# Side-chain requirements of an antibody Fv designed against a ribonuclease P protein

The target is the ribonuclease P protein component from the Microgenomates group.

Target sequence: MLPSDRTLKATEYDKVKKLGKVYQSNSFQLLINDRKDKNLTKFGFIISNNVDKLAVHRNRVKRAMRESARQTMFSIPNGMDMIFIAKQNIVKMTTDEIMKEMKEYLLNTRFN

Starting Fv, with its heavy chain (HC) and light chain (LC) each numbered sequentially: VH: DVQLQESGPSLVKPSQTLSLTCSVTGDPQAIDGLSWIRKFPGNRLEYMGYVTFRGSTYYNPSLKSRISITRDTSKNQYYLDLNSVTTEDTATYYCANVAMNYWGQGTLVTVSA VL: DIVLTQSPATLSVTPGNSVSLSCRASQSIDFLLHWYQQKSHESPRLLIKYTDVLESGIPSRFRGRGRGTRFRLSINSVETEDFGMYFCQQTFSSNQTFGGGTKLEIK

The two are predicted to dock like this:
Amino acid sequence: MLPSDRTLKATEYDKVKKLGKVYQSNSFQLLINDRKDKNLTKFGFIISNNVDKLAVHRNRVKRAMRESARQTMFSIPNGMDMIFIAKQNIVKMTTDEIMKEMKEYLLNTRFN
Amino acid sequence: DVQLQESGPSLVKPSQTLSLTCSVTGDPQAIDGLSWIRKFPGNRLEYMGYVTFRGSTYYNPSLKSRISITRDTSKNQYYLDLNSVTTEDTATYYCANVAMNYWGQGTLVTVSA
Amino acid sequence: DIVLTQSPATLSVTPGNSVSLSCRASQSIDFLLHWYQQKSHESPRLLIKYTDVLESGIPSRFRGRGRGTRFRLSINSVETEDFGMYFCQQTFSSNQTFGGGTKLEIK
């Protein structure tokens, strides 16, 4: 479970959408706003109803993404707000495939 | 400040490989990869694919058997190869960062015997 | 593929008047729709990202709205430099697609 001090609040999402730099992956798009401070990096997740109509399916995706962030958060620099936006194909991926993609992405992406 | 510039031949014969380079200058660290987009006569845009800084790729399914997008991080260059071209591949080719807020000027490639 | 249908194909307007351009998606794409301008002999220019977020440096007379399958780009008080092609684009699927464009021309 992702700690609350690492969870981006819903009211903060618009700022990240406006200011964030875009990164691409196969199953998600990642927006990153560099706050230019030393506070903890926070994570947000958007899984649209249009990705899958069933909440249980969307919740599986969200849990996979949250756990990936939790497992990598100490290896990621502080000072950022990150939003993961699920692409349409993510619901056809297993939990393990989602987590592998996201963890590899987070651990190997150049953050400037 | 990021600048993108396409380079390569303006004329390619049918059945050959179209090869283009996108050079990134200014602040190449401001991007995490590159997309290729083409504009056909008649103003139709087609997203061709991308390669991330780390080499992860996506290709448009309509092109998947013919396209390769690569990069050389030491040169800050990205490449498009499109095999077995036909006259239907005649288009203006653009590179753009993955956020698509920085674009090259475009290069017209004509496929003609 | 997600098909984006832009209408009208051509829109004639006198400078100073306001216009609205339509983009319809063949399935819901939530808010993941973006707008580009392309003038003659220029590269596309990102205007609006994520339906309604104005890209840095874009004049405030441009405004986006919509959700799901129906999206609009509004230009309040069209200026002479606004004439050209306008394209919508979706990034909801990995197979990103563009609309067919609307030509904005002087009346």

All structures and effects on binding described here come from a predictive model rather than from laboratory measurement.

## The heavy-chain CDR2 loop

The first candidate carries HC R54->T, and with this edit contact with the target should strengthen greatly. Arginine and threonine both rest against target Y105 and N108, so the difference appears in their neighbours. HC F53 gains packing against target Y23 and Y105, while HC Y50 trades its contact with target Q24 for a hydrogen bond to target N26. Removing a long, charged side chain plausibly lets the loop settle against the target's aromatic rings. This candidate becomes the working design.

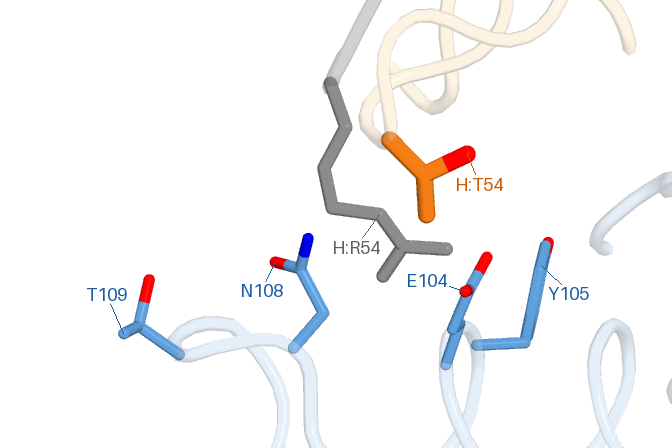
HC R54->T near target Y105 and N108, with the old side chain in gray, the new one in orange and target residues in blue. Each close-up shows one of several predicted models, with close polar atoms joined by dashes; the text counts only contacts that most of the models share.

## The light-chain CDR1 and CDR3 loops

Next to the working design, the LC S28->Q candidate is predicted to bind about equally well. This CDR1 serine both touches and hydrogen-bonds to target N50, whereas glutamine only touches it. The bond therefore seems to contribute little, and serine stays.

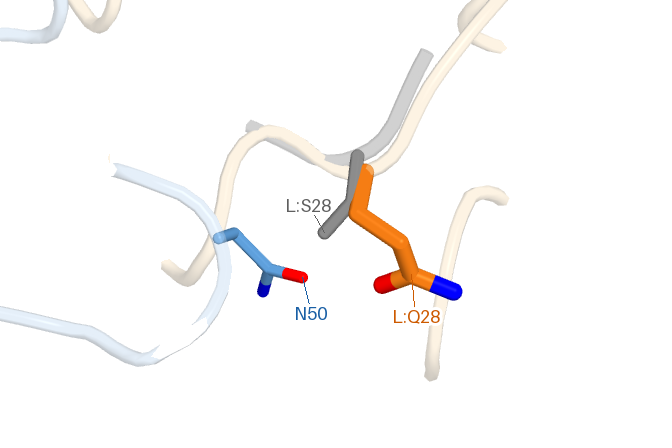
LC S28->Q beside target N50.

Following LC S93->N, in CDR3, computed affinity increases. Serine hardly reaches target Q88, but the longer asparagine forms a hydrogen bond with it, as an amide able to donate and accept is well suited to do. Elsewhere, HC D32 gains a bond to the backbone of target Q24, and LC Y50 meets target I85, so the benefit may be partly indirect. The edit enters the working design.

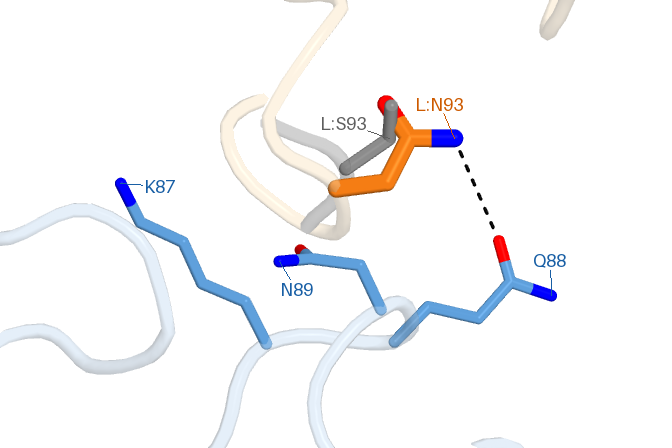
LC S93->N with target K87, Q88 and N89.

## Loops facing target residues 14 to 24

Once HC Q29->S + HC G33->Q + HC A99->G + LC V53->I is introduced, the Fv is expected to become a tighter binder. In heavy-chain CDR1, G33 has no stable contact, whereas glutamine lies against target Y23 and hydrogen-bonds to target Y105 and the backbone of target Q24. In light-chain CDR2, the larger isoleucine extends valine's contact with target K18 to D14 and K17 of the same helix. The backbone bond from HC position 29 moves from target R110 to K21, and glycine at HC position 99 gives up most of alanine's contact with target V22.

The surrounding contacts also shift. HC I31 loses its backbone bond to target R110, and HC D32 leaves target Y23 and Q24 to form salt bridges with target K21 and R110. The added packing and charge pairing may explain the gain, but no single edit can be credited. All four are carried forward.

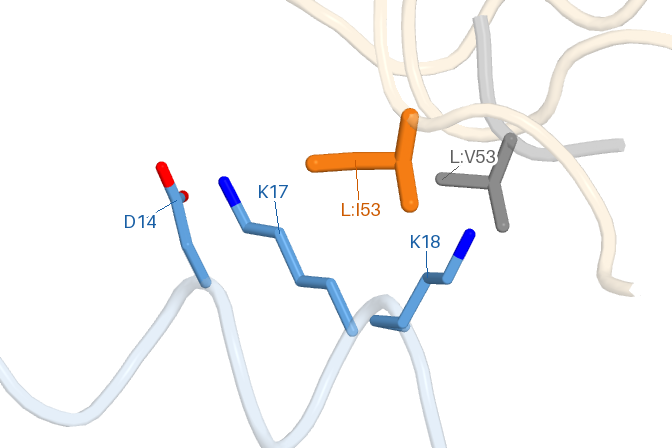
LC V53->I with target D14, K17 and K18.

## Light-chain loops and heavy-chain CDR1

The calculations indicate that LC S28->L is roughly neutral toward complex formation. Leucine replaces serine's hydrogen bond to target N50 with simple packing. LC D30 takes up a bond to that asparagine while losing its packing on target S48, an exchange that may even out. The edit is not kept.

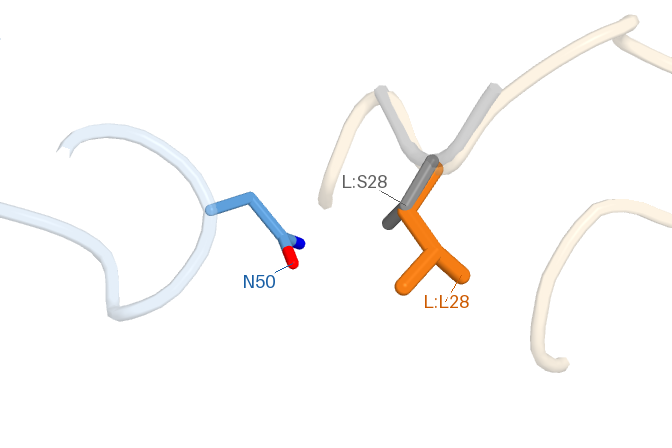
LC S28->L beside target N50.

When LC E55->Y is applied, modelled binding should persist essentially unchanged. The CDR2 glutamate only grazes target K18, and tyrosine finds no lasting partner, so neither appears to take much part in the interface. Glutamate remains.

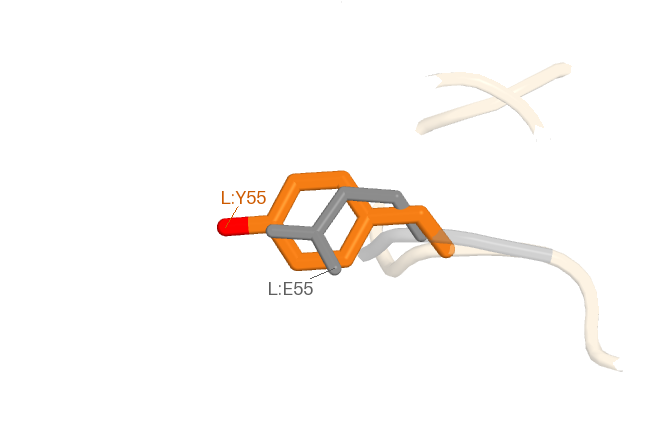
LC E55->Y, with no target residue near enough to be drawn.

The LC S94->Q candidate is predicted to bind about as well as the working design. This CDR3 serine hydrogen-bonds to target K87. Glutamine instead leans on that lysine and bonds to both the backbone and side chain of target N26. The cost of desolvating and ordering a flexible side chain may offset the new bonds, and serine is retained.

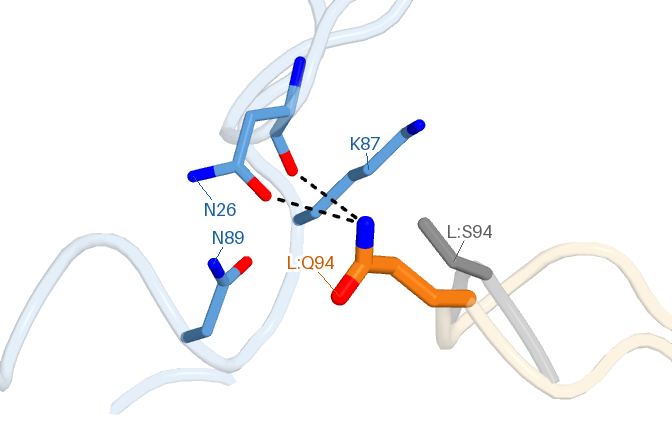
LC S94->Q with target N26, K87 and N89.

Computed affinity is maintained after HC A30->W. Alanine binds target K21 through its own backbone, while tryptophan contacts the lysine by packing. The large ring brings no evident net advantage and is not adopted.

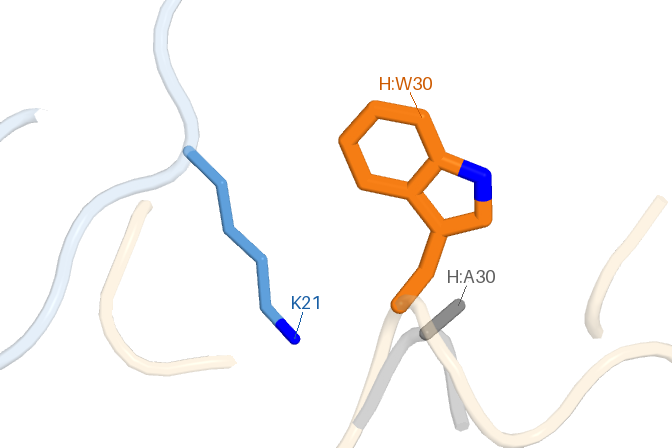
HC A30->W beside target K21.

## Positions around the target's strands and adjoining helix

With HC T52->I + HC V98->F + LC F31->I + LC E55->D introduced, the Fv is expected to become a far weaker binder. In the working design, HC V98 sits against target V22 and Q24, and LC F31 against target K17 and I46. HC T52 and LC E55 only brush target Q24 and K18, respectively. The model cannot place this candidate reliably, so there are no new contacts to interpret. Crowding at HC position 98 and loss of the ring at LC position 31 are possible causes, but the edits cannot be separated, and none is kept.

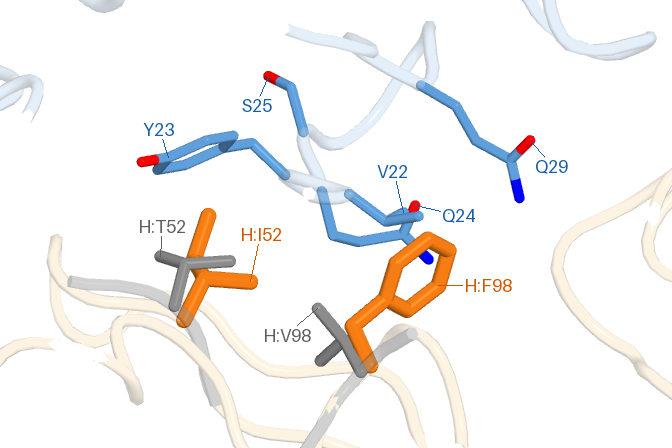
HC V98->F and HC T52->I with target V22, Y23, Q24, S25 and Q29.

By calculation, HC A30->L neither favors nor disfavors the complex. Alanine's backbone bond to target K21 gives way to a marginal contact. Taken with the tryptophan result, this suggests a permissive CDR1 position, and alanine stays.

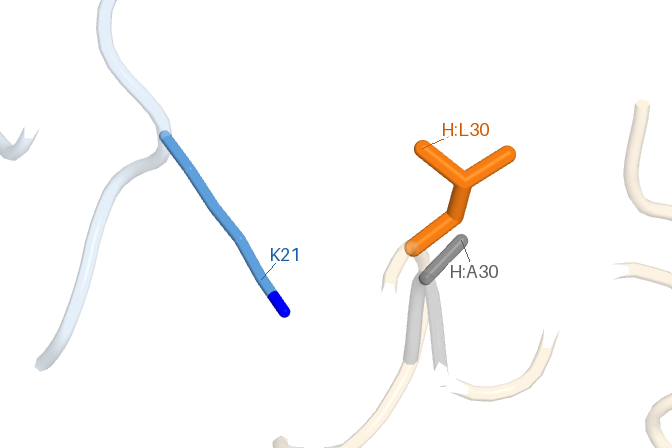
HC A30->L beside target K21.

## The light-chain CDR2 and CDR3 loops

When LC Y50->D + LC I53->L + LC L54->F + LC F92->R is applied, predicted binding weakens sharply. Beforehand, LC Y50 lies against target K17 and L31 and hydrogen-bonds to target Q29. LC I53 covers target D14, K17 and K18, the LC L54 backbone bonds to target K18, and LC F92 rests on target N50, V51 and Q88. No trustworthy arrangement of the complex emerges afterward. Replacing two packed aromatic rings with charged groups is a plausible cause, although the blame cannot be apportioned. The working design is unchanged.

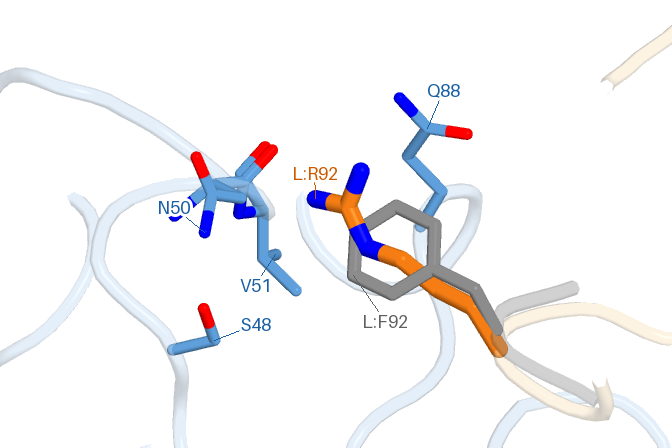
LC F92->R, laid onto the earlier design's pose, with target S48, N50, V51 and Q88.

Compared with the working design, the LC Y50->I candidate is modelled to bind far worse. Isoleucine still touches target K17, but loses target L31 and the hydrogen bond to target Q29. Along the loop, LC I53 loses target D14 and LC L54 loses its backbone bond to target K18. New bonds from LC D30 to target N50 and from the LC T91 backbone to target Q29 do not compensate. Hydrophobicity alone appears insufficient where tyrosine offers reach, a flat ring and a polar tip. Tyrosine is retained.

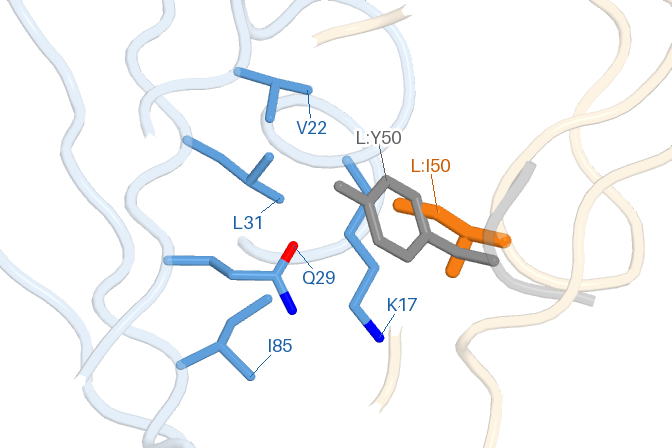
LC Y50->I with target K17, V22, Q29, L31 and I85.

## Heavy-chain CDR3 and the CDR1 loops

Following HC V98->A, predicted affinity holds about level. Alanine keeps valine's contact with target V22 but not with target Q24, against which HC Q33 now packs. HC D32 gains contact with target Y23, while HC Y50 loses its bond to target K87 and HC F53 parts from target F111. These shifts seem to balance, and valine stays.

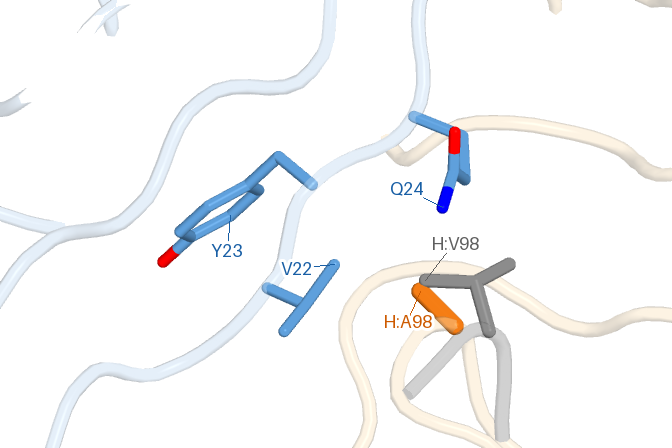
HC V98->A with target V22, Y23 and Q24.

Once LC Q27->S is introduced, the Fv is expected to be neither a tighter nor a weaker binder. Glutamine only skims target Q88 and serine has no consistent contact, so there is apparently little to lose. The edit is set aside.

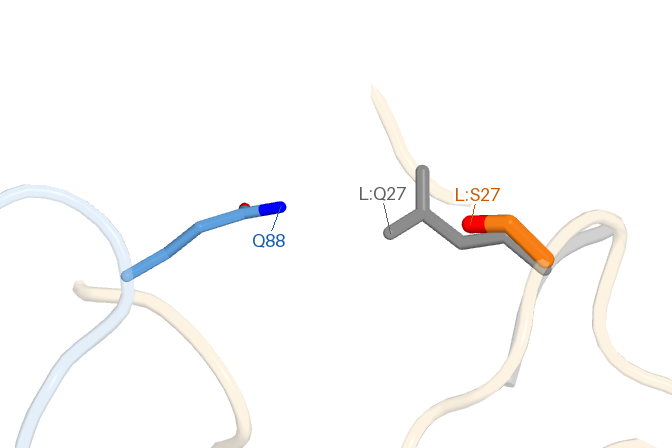
LC Q27->S near target Q88.

The calculations find HC S29->Q, a return to the starting residue, neutral toward complex formation. Either residue bonds to target K21 through its backbone, which may be why the side chain matters little. The earlier four-edit gain therefore probably does not depend on this serine, although it remains in the working design.

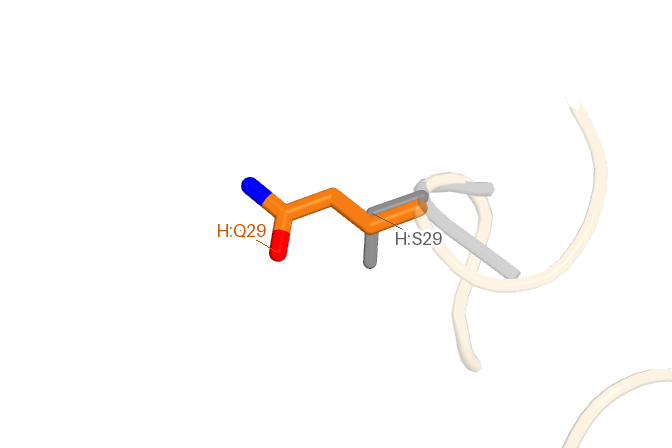
HC S29->Q, with no target residue close enough to be drawn.

## The CDR2 loops of both chains

When LC Y50->E is applied, modelled contact with the target should weaken greatly. Tyrosine engages target K17, Q29 and L31, whereas the glutamate candidate has no dependable placement. Although an acid might seem a good partner for target K17, the result agrees with the isoleucine candidate in suggesting that the site relies on tyrosine's combination of packing and hydrogen bonding. The edit is discarded.

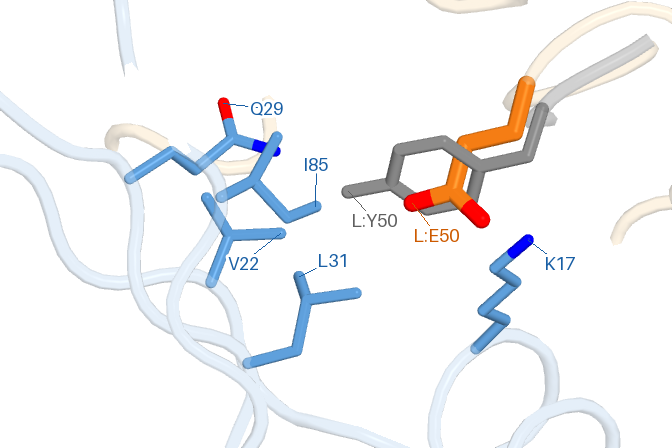
LC Y50->E with target K17, V22, Q29, L31 and I85.

Next to the working design, the HC T52->Y candidate is predicted to bind far worse. Threonine scarcely meets target Q24, while tyrosine packs against target Y105 and T109 and hydrogen-bonds to the latter. HC D32 and HC Q33 also gain contacts with target Y23 and Q24, respectively. However, HC Y50 loses its bonds to target K87 and the target S25 backbone, and HC D32 no longer packs on target R110. The bulky ring may make its own contacts at the expense of more valuable ones nearby. Threonine stays.

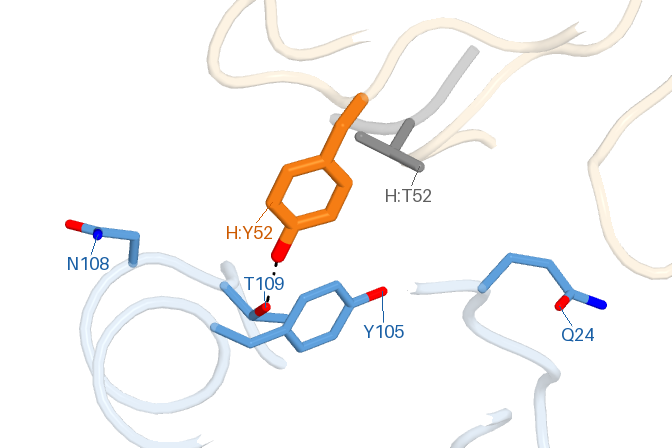
HC T52->Y with target Q24, Y105, N108 and T109.

## The interface as a whole

The best design carries HC Q29->S + HC G33->Q + HC R54->T + HC A99->G + LC V53->I + LC S93->N. It is predicted to bind far better than the starting Fv, and its interface is modelled with confidence.

Its sequence: VH: DVQLQESGPSLVKPSQTLSLTCSVTGDPSAIDQLSWIRKFPGNRLEYMGYVTFTGSTYYNPSLKSRISITRDTSKNQYYLDLNSVTTEDTATYYCANVGMNYWGQGTLVTVSA VL: DIVLTQSPATLSVTPGNSVSLSCRASQSIDFLLHWYQQKSHESPRLLIKYTDILESGIPSRFRGRGRGTRFRLSINSVETEDFGMYFCQQTFNSNQTFGGGTKLEIK

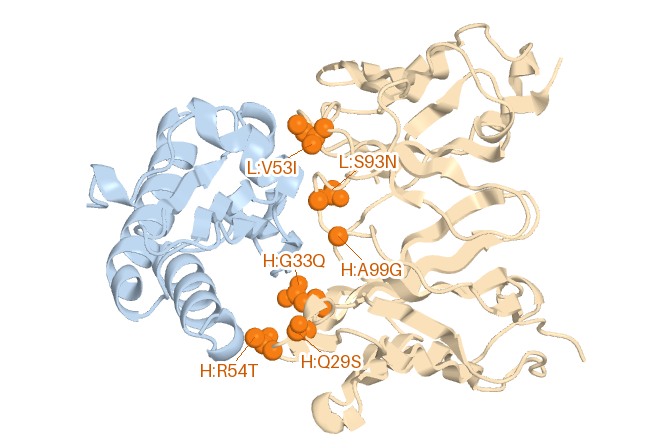
The whole final complex, with the target in pale blue, the binder in pale orange and side chains that differ from the start as orange spheres.

On the light chain, the predictions most clearly favor tyrosine at position 50, spanning target K17, Q29 and L31. Hydrophobic LC F31, I53 and F92 supply further packing, although they are edited only in groups. Asparagine is preferred to serine at LC position 93, even though its bond to target Q88 is not among the steady contacts of the final model.

On the heavy chain, the predictions favor compact threonines at positions 52 and 54. These flank HC F53, whose ring lies among target Y23, Y105, N108, R110 and F111. The favored design also has hydrogen-bonding side chains at HC Q33 and Y50 and an acid at HC D32, paired with target K21 and R110, though their separate contributions are untested.

LC positions 27, 28, 55 and 94 and HC positions 29, 30 and 98 tolerate the single edits tried, without predicted gain. The changes to avoid are an aliphatic or acidic replacement for LC Y50, tyrosine at HC position 52, arginine at HC position 54, and probably the loss of other packed light-chain rings.